# Nanobody mutations against RsxG

The nanobody covered a surface of electron transport complex subunit RsxG, from a Synergistales bacterium, formed by an N-terminal strand, a C-terminal helix and the tail beyond it. Structures and effects on binding all came from computation, with no experiment behind them.

Target sequence: MGYNLTVTPKGYGGLIEMVVGIDDEGKLIDIKILSHTETPGLGAKAADPAFSDQFEKKNVDRIVITKSAPTEENEVQAISGATITSSAVADGVNTALEYWSKNLKGEGNK

Starting nanobody: QVQLVESGGGSVQAGGSLRLSCAASGQTFSIKQYGWFRQAPGKEREGVAALDVRYLVSYYADSVKGRFTVSLDNAKNTVYLQMNSLKPEDTALYYCAAAVPTSGSPLRPSNYDYWGQGTQVTVSA

Structure prediction before any mutation:
């Protein structure tokens, strides 16, 4: 059980509409990019599994973007050449995690 | 004190679209979350969509995901519900609601402090 929260962080080309899945314990389950106007071949890769799968099954309070290979559970490697888009997606996830922590924590057992 | 007034309801055929508006007035700065609810004859009032004003996070009932979108024009204190691909099952009286404190499930009616009078949406086959 959990929540699918919709967020719209500002990317390079415009707003990115995305869903963030968070379970009843606050674990980040996954993300899905719904729409964007990011650059083809660069930020548009945010919807590719190579990037989006990095957010799956994370037990973290906050995501941090790294340009290097991730070494910690809370790290997600940026899309090469698209750090602004990558950071926007992480911002959306972090907004959803904070919203869950402040407003939904303790409600999922209903 | 907050007052909510819905508009934009009407009759459409299945597959059509409607956009509901909810104009908020009064102490609107205190509103933390808006919700859209609906009630069909003989059924309980159910949550449809919610939007947190601070975080701009939205949440949808499974029955409307991908078809309905909630949005806010904060300058006009107006929340919208864009309803696409309407089905006869969407026929209901639609209510706008506002919560001052934000805690708990976004689609639970008891978490909302202020309510509009409702606007009817009728979707014919």
């Amino acid at each position: 059980m959990g929540y699918n929260l919709t967020v719209t962080p500002k990317g390079y080309g415009g707003l990115i509409e995305m869903v963030v899945g968070i379970d009843d314990e606050g674990k980040l389950i996954d993300i899905k990019i719904l729409s964007h106007t990011e650059t083809p071949g660069l930020g548009a890769k945010a919807a590719d599994p190579a990037f989006s799968d990095q957010f799956e099954k994370k037990n973290v309070d906050r995501i941090v973007i790294t340009k290097s290979a991730p070494t910690e559970e809370n790290e997600v490697q940026a899309i090469s050449g698209a750090t602004i888009t990558s950071s926007a997606v992480a911002d959306g996830v972090n907004t959803a995690l904070e919203y869950w922590s402040k407003n939904l924590k303790g409600e999922g057992n209903k | 004190q907050v007052q909510l007034v819905e508009s934009g309801g009407g009759s459409v055929q299945a597959g059509g679209s409607l956009r509901l508006s909810c104009a908020a007035s009064g102490q609107t700065f205190s509103i933390k979350q808006y919700g859209w609810f609906r009630q069909a004859p003989g059924k309980e009032r159910e949550g449809v969509a919610a939007l947190d004003v601070r975080y701009l996070v939205s949440y949808y009932a499974d029955s409307v995901k991908g078809r309905f979108t909630v949005s806010l024009d904060n300058a006009k204190n107006t929340v919208y519900l864009q309803m696409n691909s309407l089905k006869p099952e969407d026929t209901a009286l639609y209510y706008c609601a506002a919560a001052v404190p934000t805690s708990g499930s976004p689609l639970r009616p008891s978490n909302y402090d202020y309510w509009g009078q409702g606007t009817q949406v009728t979707v014919s086959a």

Numbering runs sequentially along each chain, without an antibody scheme. At the start, the binder's CDR2 lay against the target's strand (Tyr3 to Thr6) and helix (Thr95, Glu98, Tyr99). CDR1 reached target Tyr99, and CDR3 met target Asn103 and Glu107.

## Trial 1: Ser103Lys

Binder Ser103, in CDR3, only grazed target Asn103. The outcome of Ser103Lys was a large predicted gain in binding, and the mutation was kept. Lysine rested against target Glu107, while binder Arg108 lost its salt bridge to that residue. A long, positive side chain probably suited this acidic spot.

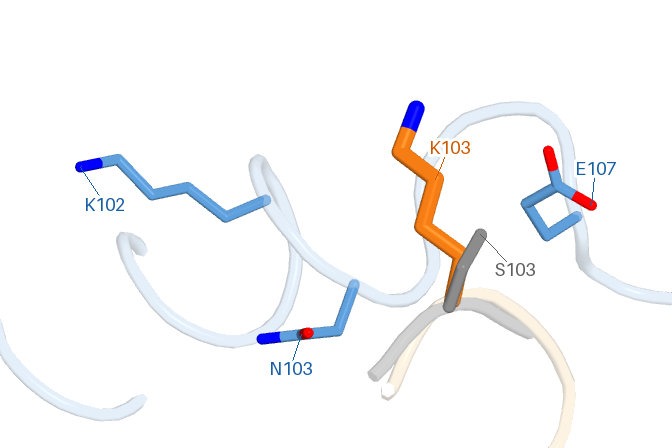
Ser103Lys near target Lys102, Asn103 and Glu107, with the old side chain gray, the new one orange and target residues blue. These views use one predicted model apiece and draw its polar contacts as dashes; a bond that most other predictions lack is treated as absent in the text.

## Trial 2: Gln33Ala + Leu56Gly

In the binder, CDR1's Gln33 hydrogen-bonded to target Tyr99, and CDR2's Leu56 brushed target Thr6 and Val7. Predicted binding improved, and both mutations were carried forward. Ala33 had no lasting contact, and Gly56 remained peripheral. Binder Ser105 gained a hydrogen bond to the backbone of target Lys110, while binder Tyr59 left target Leu5. The loops may have resettled, but neither mutation could be credited alone.

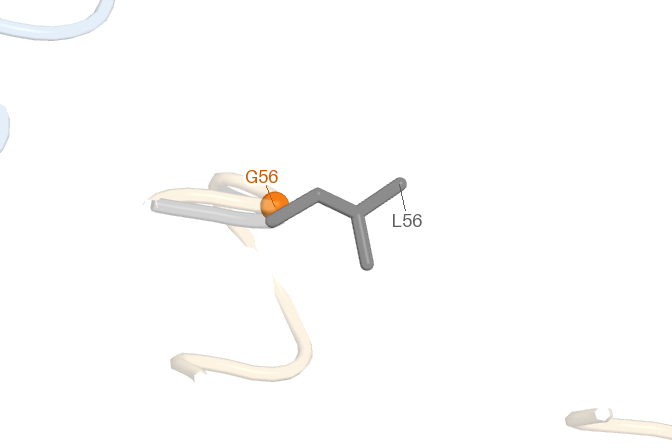
Leu56Gly, with no target residue close enough to draw.

## Trial 3: Lys103Gln

Binder Lys103 lay against target Glu107. With glutamine, the design was predicted to fall far short of the running best. Gln103 only skimmed target Asn103, and binder Ser105 lost its bond to target Lys110. A fairly long but neutral side chain apparently could not replace lysine.

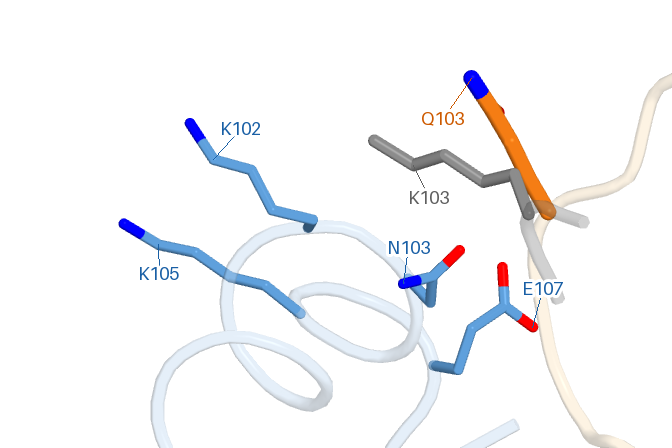
Lys103Gln near target Lys102, Asn103, Lys105 and Glu107.

## Trial 4: Tyr55Phe

Binder Tyr55, in CDR2, sat on target Thr95, Glu98 and Tyr99 and hydrogen-bonded to Glu98. The mutation brought no real change in predicted binding and was not kept. Phenylalanine preserved the packing without the hydrogen bond, suggesting that the ring mattered more than its hydroxyl.

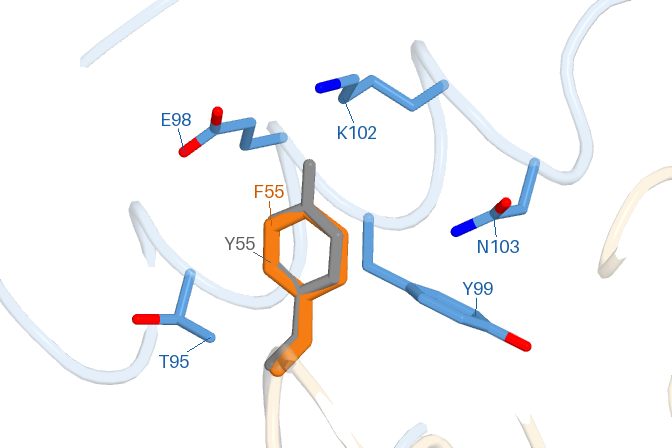
Tyr55Phe beside target Thr95, Glu98 and Tyr99.

## Trial 5: Asp52Asn + Tyr55Phe

Binder Asp52 leaned on target Tyr99, next to binder Tyr55 on the helix. Predicted binding held steady, and the running best stayed. Asn52 and Phe55 both retained their packing, while binder Arg54 came near the similarly charged target Lys102. A negative charge at position 52 seemed unnecessary.

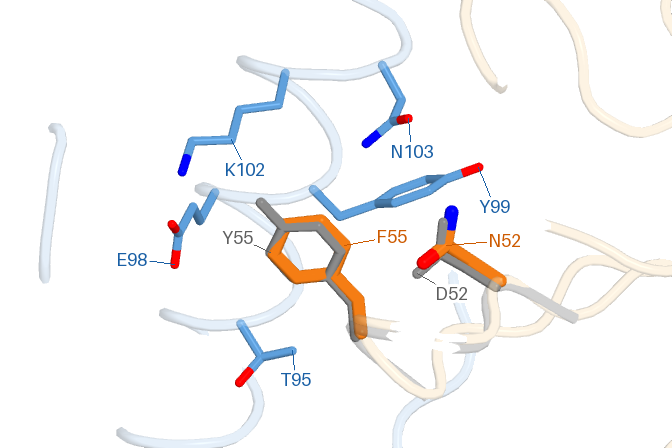
Asp52Asn + Tyr55Phe near target Thr95, Glu98 and Tyr99.

## Trial 6: Gly104Ser

Binder Gly104, in CDR3, shared a backbone-to-backbone hydrogen bond with target Asn103. The serine variant was predicted to underperform the running best by a wide margin. It could not be placed reliably on the target. Glycine may have allowed a close approach or a backbone shape that even a small side chain disfavors.

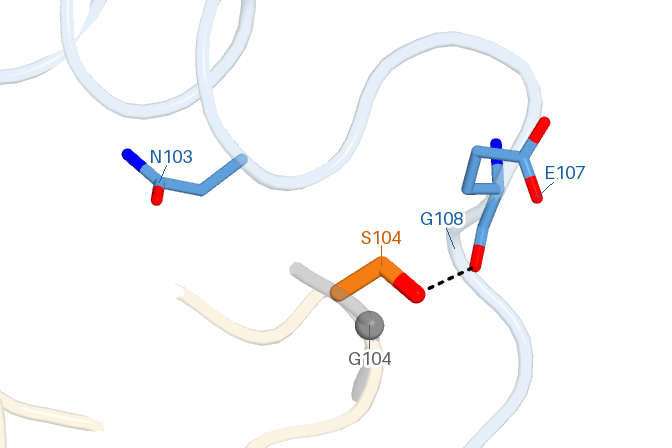
Gly104Ser near target Asn103, Glu107 and Gly108.

## Trial 7: Lys103Ser

Binder Lys103, resting on target Glu107, was returned to serine. The outcome was a large loss of predicted binding. Ser103 hardly reached target Asn103, and binder Ser105 lost its bond to target Lys110. Binder Arg108 regained its salt bridge with Glu107, which apparently could not make up for the lysine.

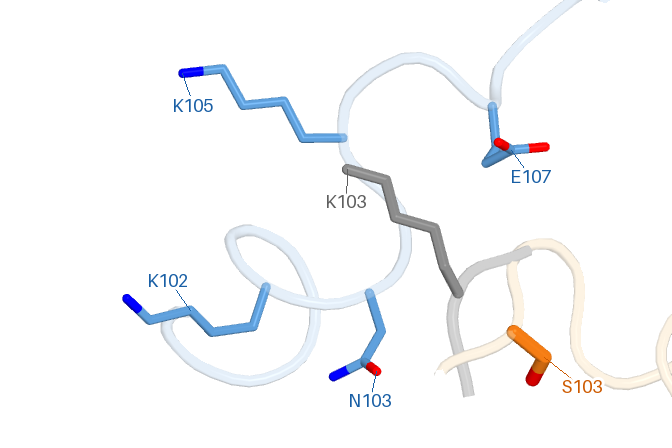
Lys103Ser near target Lys102, Asn103, Lys105 and Glu107.

## Trial 8: Asp52Trp + Thr102Gln

Binder Asp52 touched target Tyr99, and binder Thr102 hydrogen-bonded to target Asn103. Predicted binding worsened sharply, and no dependable binding position emerged. Both replacements were larger and may have crowded the helix, though their effects could not be separated.

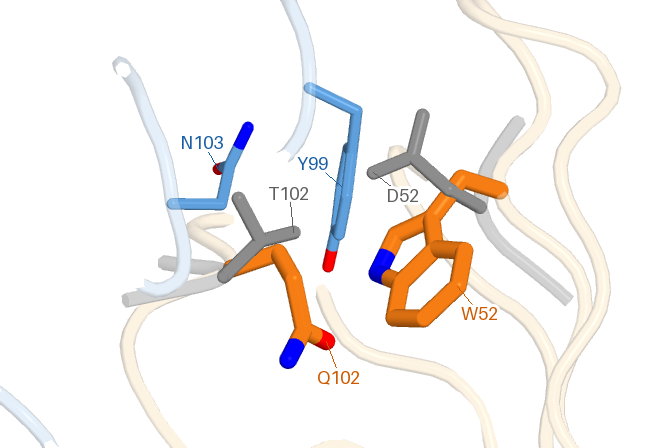
Asp52Trp + Thr102Gln beside target Tyr99 and Asn103.

## Trial 9: Val100Leu

Binder Val100, in CDR3, had no persistent contact with the target. The leucine variant matched the running best in predicted binding and was set aside. Leu100 stayed clear of the target too, so its extra carbon probably had nothing to engage.

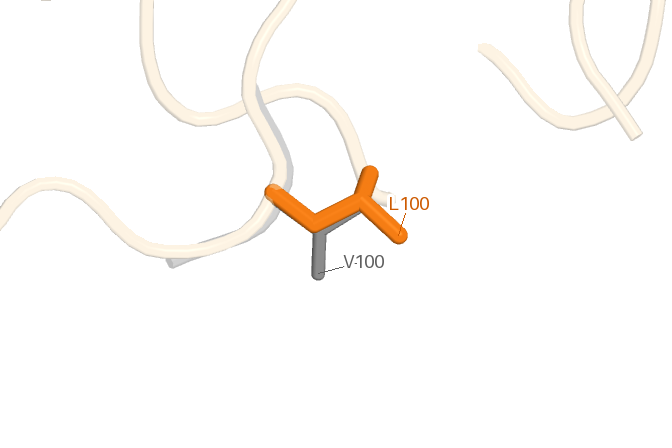
Val100Leu, with no target residue within drawing range.

## Trial 10: Pro106Ala

Binder Pro106, in CDR3, lightly touched target Tyr99 and Leu104. The mutation produced a large predicted loss of binding. Ala106 made no stable contact, and binder Thr102 lost its hydrogen bond to target Asn103. Binder Tyr59 shifted from target Tyr3 and Asn4 to Leu5. These wider changes suggested that proline's rigid ring had organized the loop.

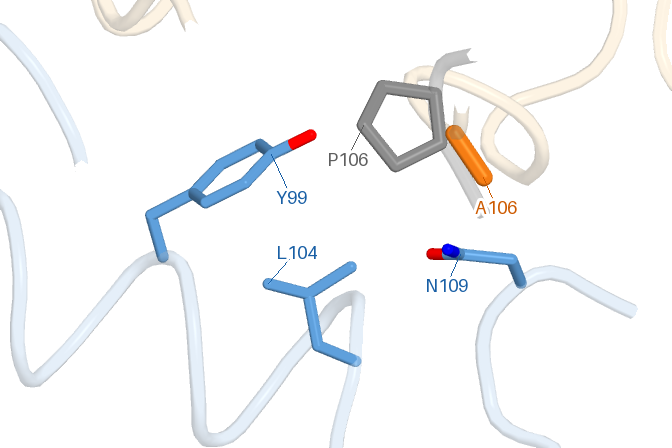
Pro106Ala near target Tyr99, Leu104 and Asn109.

## Trial 11: Lys103Ser + Arg108Ser

Binder Lys103 contacted target Glu107, while binder Arg108 just brushed target Asn109. Predicted binding was much worse. Ser103 only grazed target Asn103, and Ser108 held no contact. Lys103Ser alone had already been very costly, so this said little about Arg108.

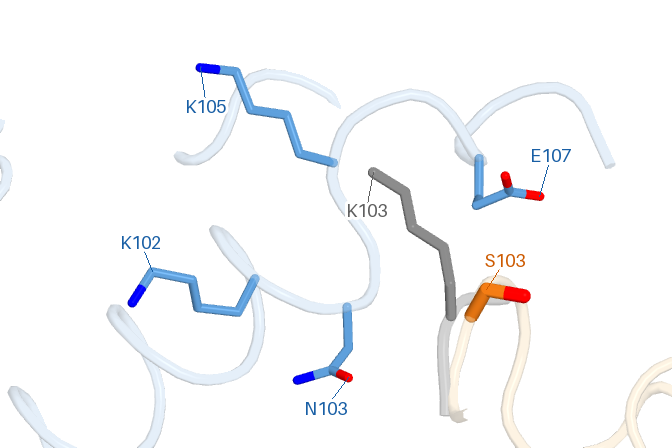
Lys103Ser near target Lys102, Asn103, Lys105 and Glu107.

## Trial 12: Ser105Tyr

Binder Ser105, in CDR3, lay against target Lys110 and hydrogen-bonded to its backbone. The tyrosine variant was predicted to outperform the running best and replaced it. Tyr105 packed against target Tyr3 instead, and binder Arg108 again formed a salt bridge with target Glu107. Aromatic contact with the strand may have been worth more than a bond to the chain's probably mobile end.

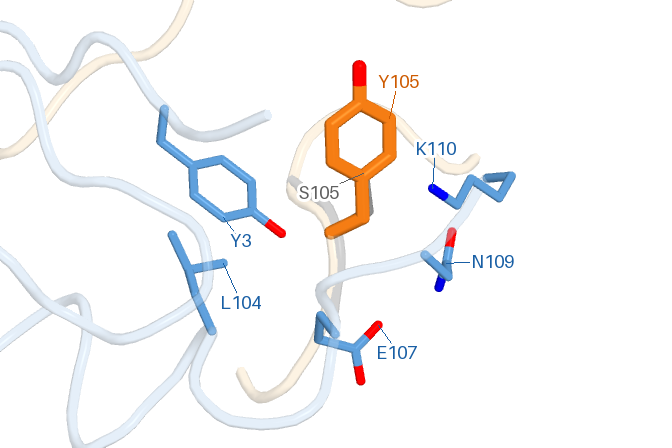
Ser105Tyr among target Tyr3, Leu104, Glu107, Asn109 and Lys110.

## Trial 13: Asp52Asn + Gly56Gln

Binder Asp52 rested on target Tyr99, and binder Gly56 skimmed target Thr6 and Val7. Predicted binding showed no real change, and neither mutation was kept. Both new residues made the same contacts as the old. Asparagine probably fitted because it resembles aspartate in shape, while position 56 seemed to have room to spare.

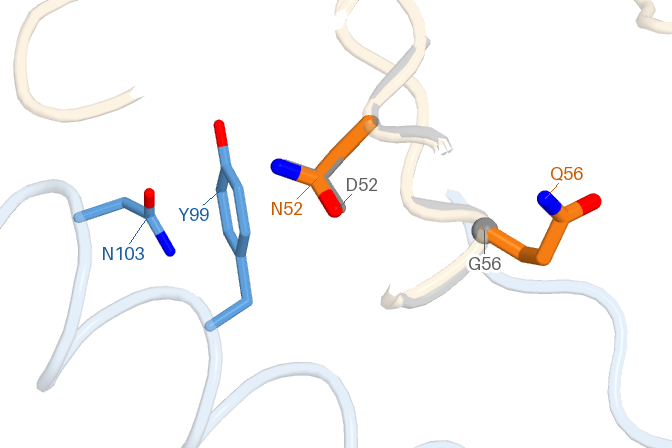
Asp52Asn + Gly56Gln, with target Tyr99 and Asn103.

## Trial 14: Asp52Thr + Lys103Tyr

Binder Asp52 contacted target Tyr99, while binder Lys103 by now only brushed target Lys102 and Asn103. Predicted binding deteriorated greatly, and the complex could not be modelled with confidence. Losing the lysine had hurt before and may have done so again, but branched threonine could also have fitted poorly against Tyr99.

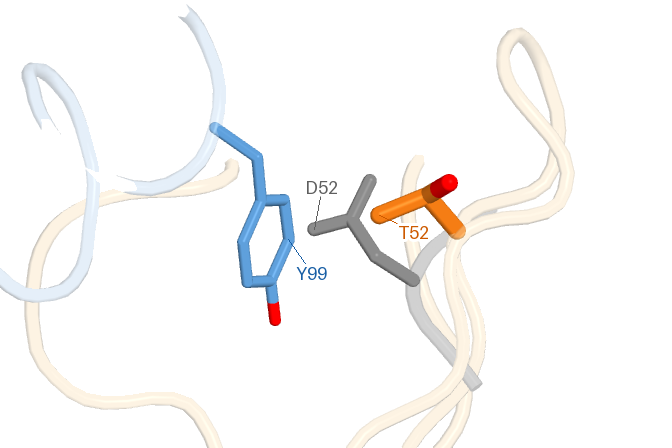
Asp52Thr beside target Tyr99.

## Trial 15: Tyr55Asp + Ser58Arg

Binder Tyr55 covered target Thr95, Glu98 and Tyr99, and binder Ser58 hydrogen-bonded to target Thr6, backbone to backbone. The pair was predicted to trail the running best by far, with no trustworthy arrangement on the target. Aspartate removed the ring and could have repelled Glu98, while arginine might have disturbed the strand pairing. Either could have been responsible.

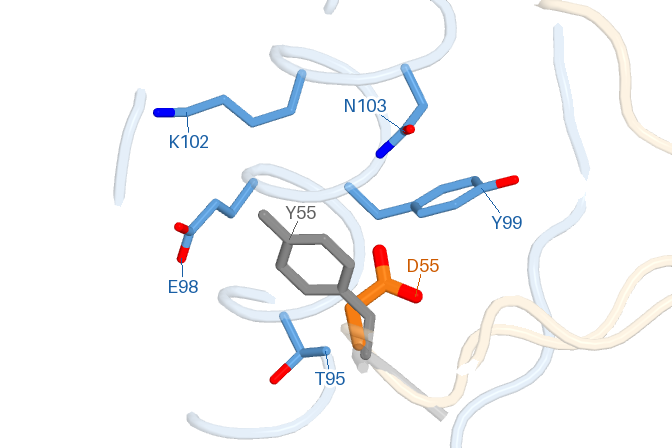
Tyr55Asp laid onto the earlier design's pose, near target Thr95, Glu98 and Tyr99.

## Trial 16: Arg54Lys + Pro101Ala

Binder Arg54, in CDR2, grazed target Glu98, and binder Pro101, in CDR3, had no lasting target contact. The outcome was a predicted gain in binding, and both mutations were kept. Neither new residue held a contact, but binder Tyr55 recovered a hydrogen bond to Glu98 that had lapsed. Since that bond had seemed dispensable earlier, the contacts did not clearly explain the gain.

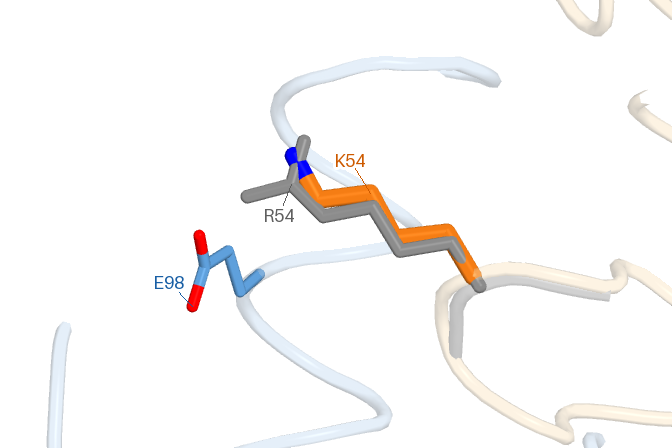
Arg54Lys near target Glu98.

## What the predictions favor

The best design carried Gln33Ala + Arg54Lys + Leu56Gly + Pro101Ala + Ser103Lys + Ser105Tyr. It was predicted to bind far better than the start, with a confidently modelled interface.

Final nanobody: QVQLVESGGGSVQAGGSLRLSCAASGQTFSIKAYGWFRQAPGKEREGVAALDVKYGVSYYADSVKGRFTVSLDNAKNTVYLQMNSLKPEDTALYYCAAAVATKGYPLRPSNYDYWGQGTQVTVSA

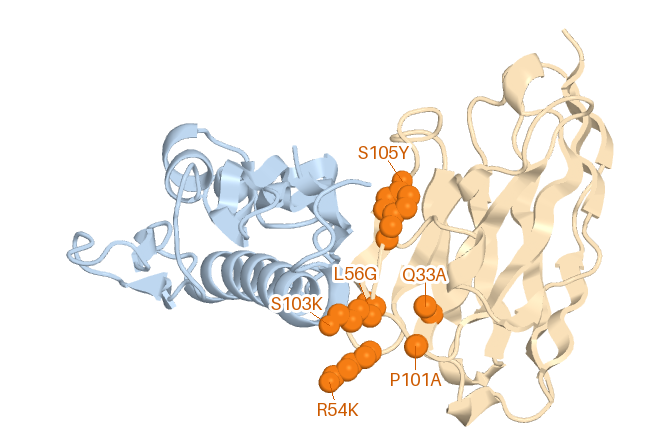
The final complex, with the target pale blue, the binder pale orange and side chains that differ from the start as orange spheres.

On the target's helix, the predictions favored an aromatic ring at binder position 55, either tyrosine or phenylalanine, over Thr95, Glu98 and Tyr99. Aspartate or asparagine at binder position 52 served against target Tyr99. Along the strand, binder Val57 bridged target Leu5 and Tyr99, binder Ser58 paired with the backbone of target Thr6, and binder Tyr59 and Tyr105 met target Tyr3. Val57 and Tyr59 were never varied.

At the helix's end, the predictions favored binder Thr102 and Gly104 hydrogen-bonding to target Asn103, with rigid binder Pro106 against target Leu104. Lysine was preferred at binder position 103, although its contact with target Glu107 did not persist into the final model.

The clearest changes to avoid in the binder were serine or glutamine at 103, serine at 104 and alanine at 106. Tryptophan or threonine at 52, glutamine at 102, tyrosine at 103, aspartate at 55 and arginine at 58 also warranted caution, though each was tested only as part of a pair.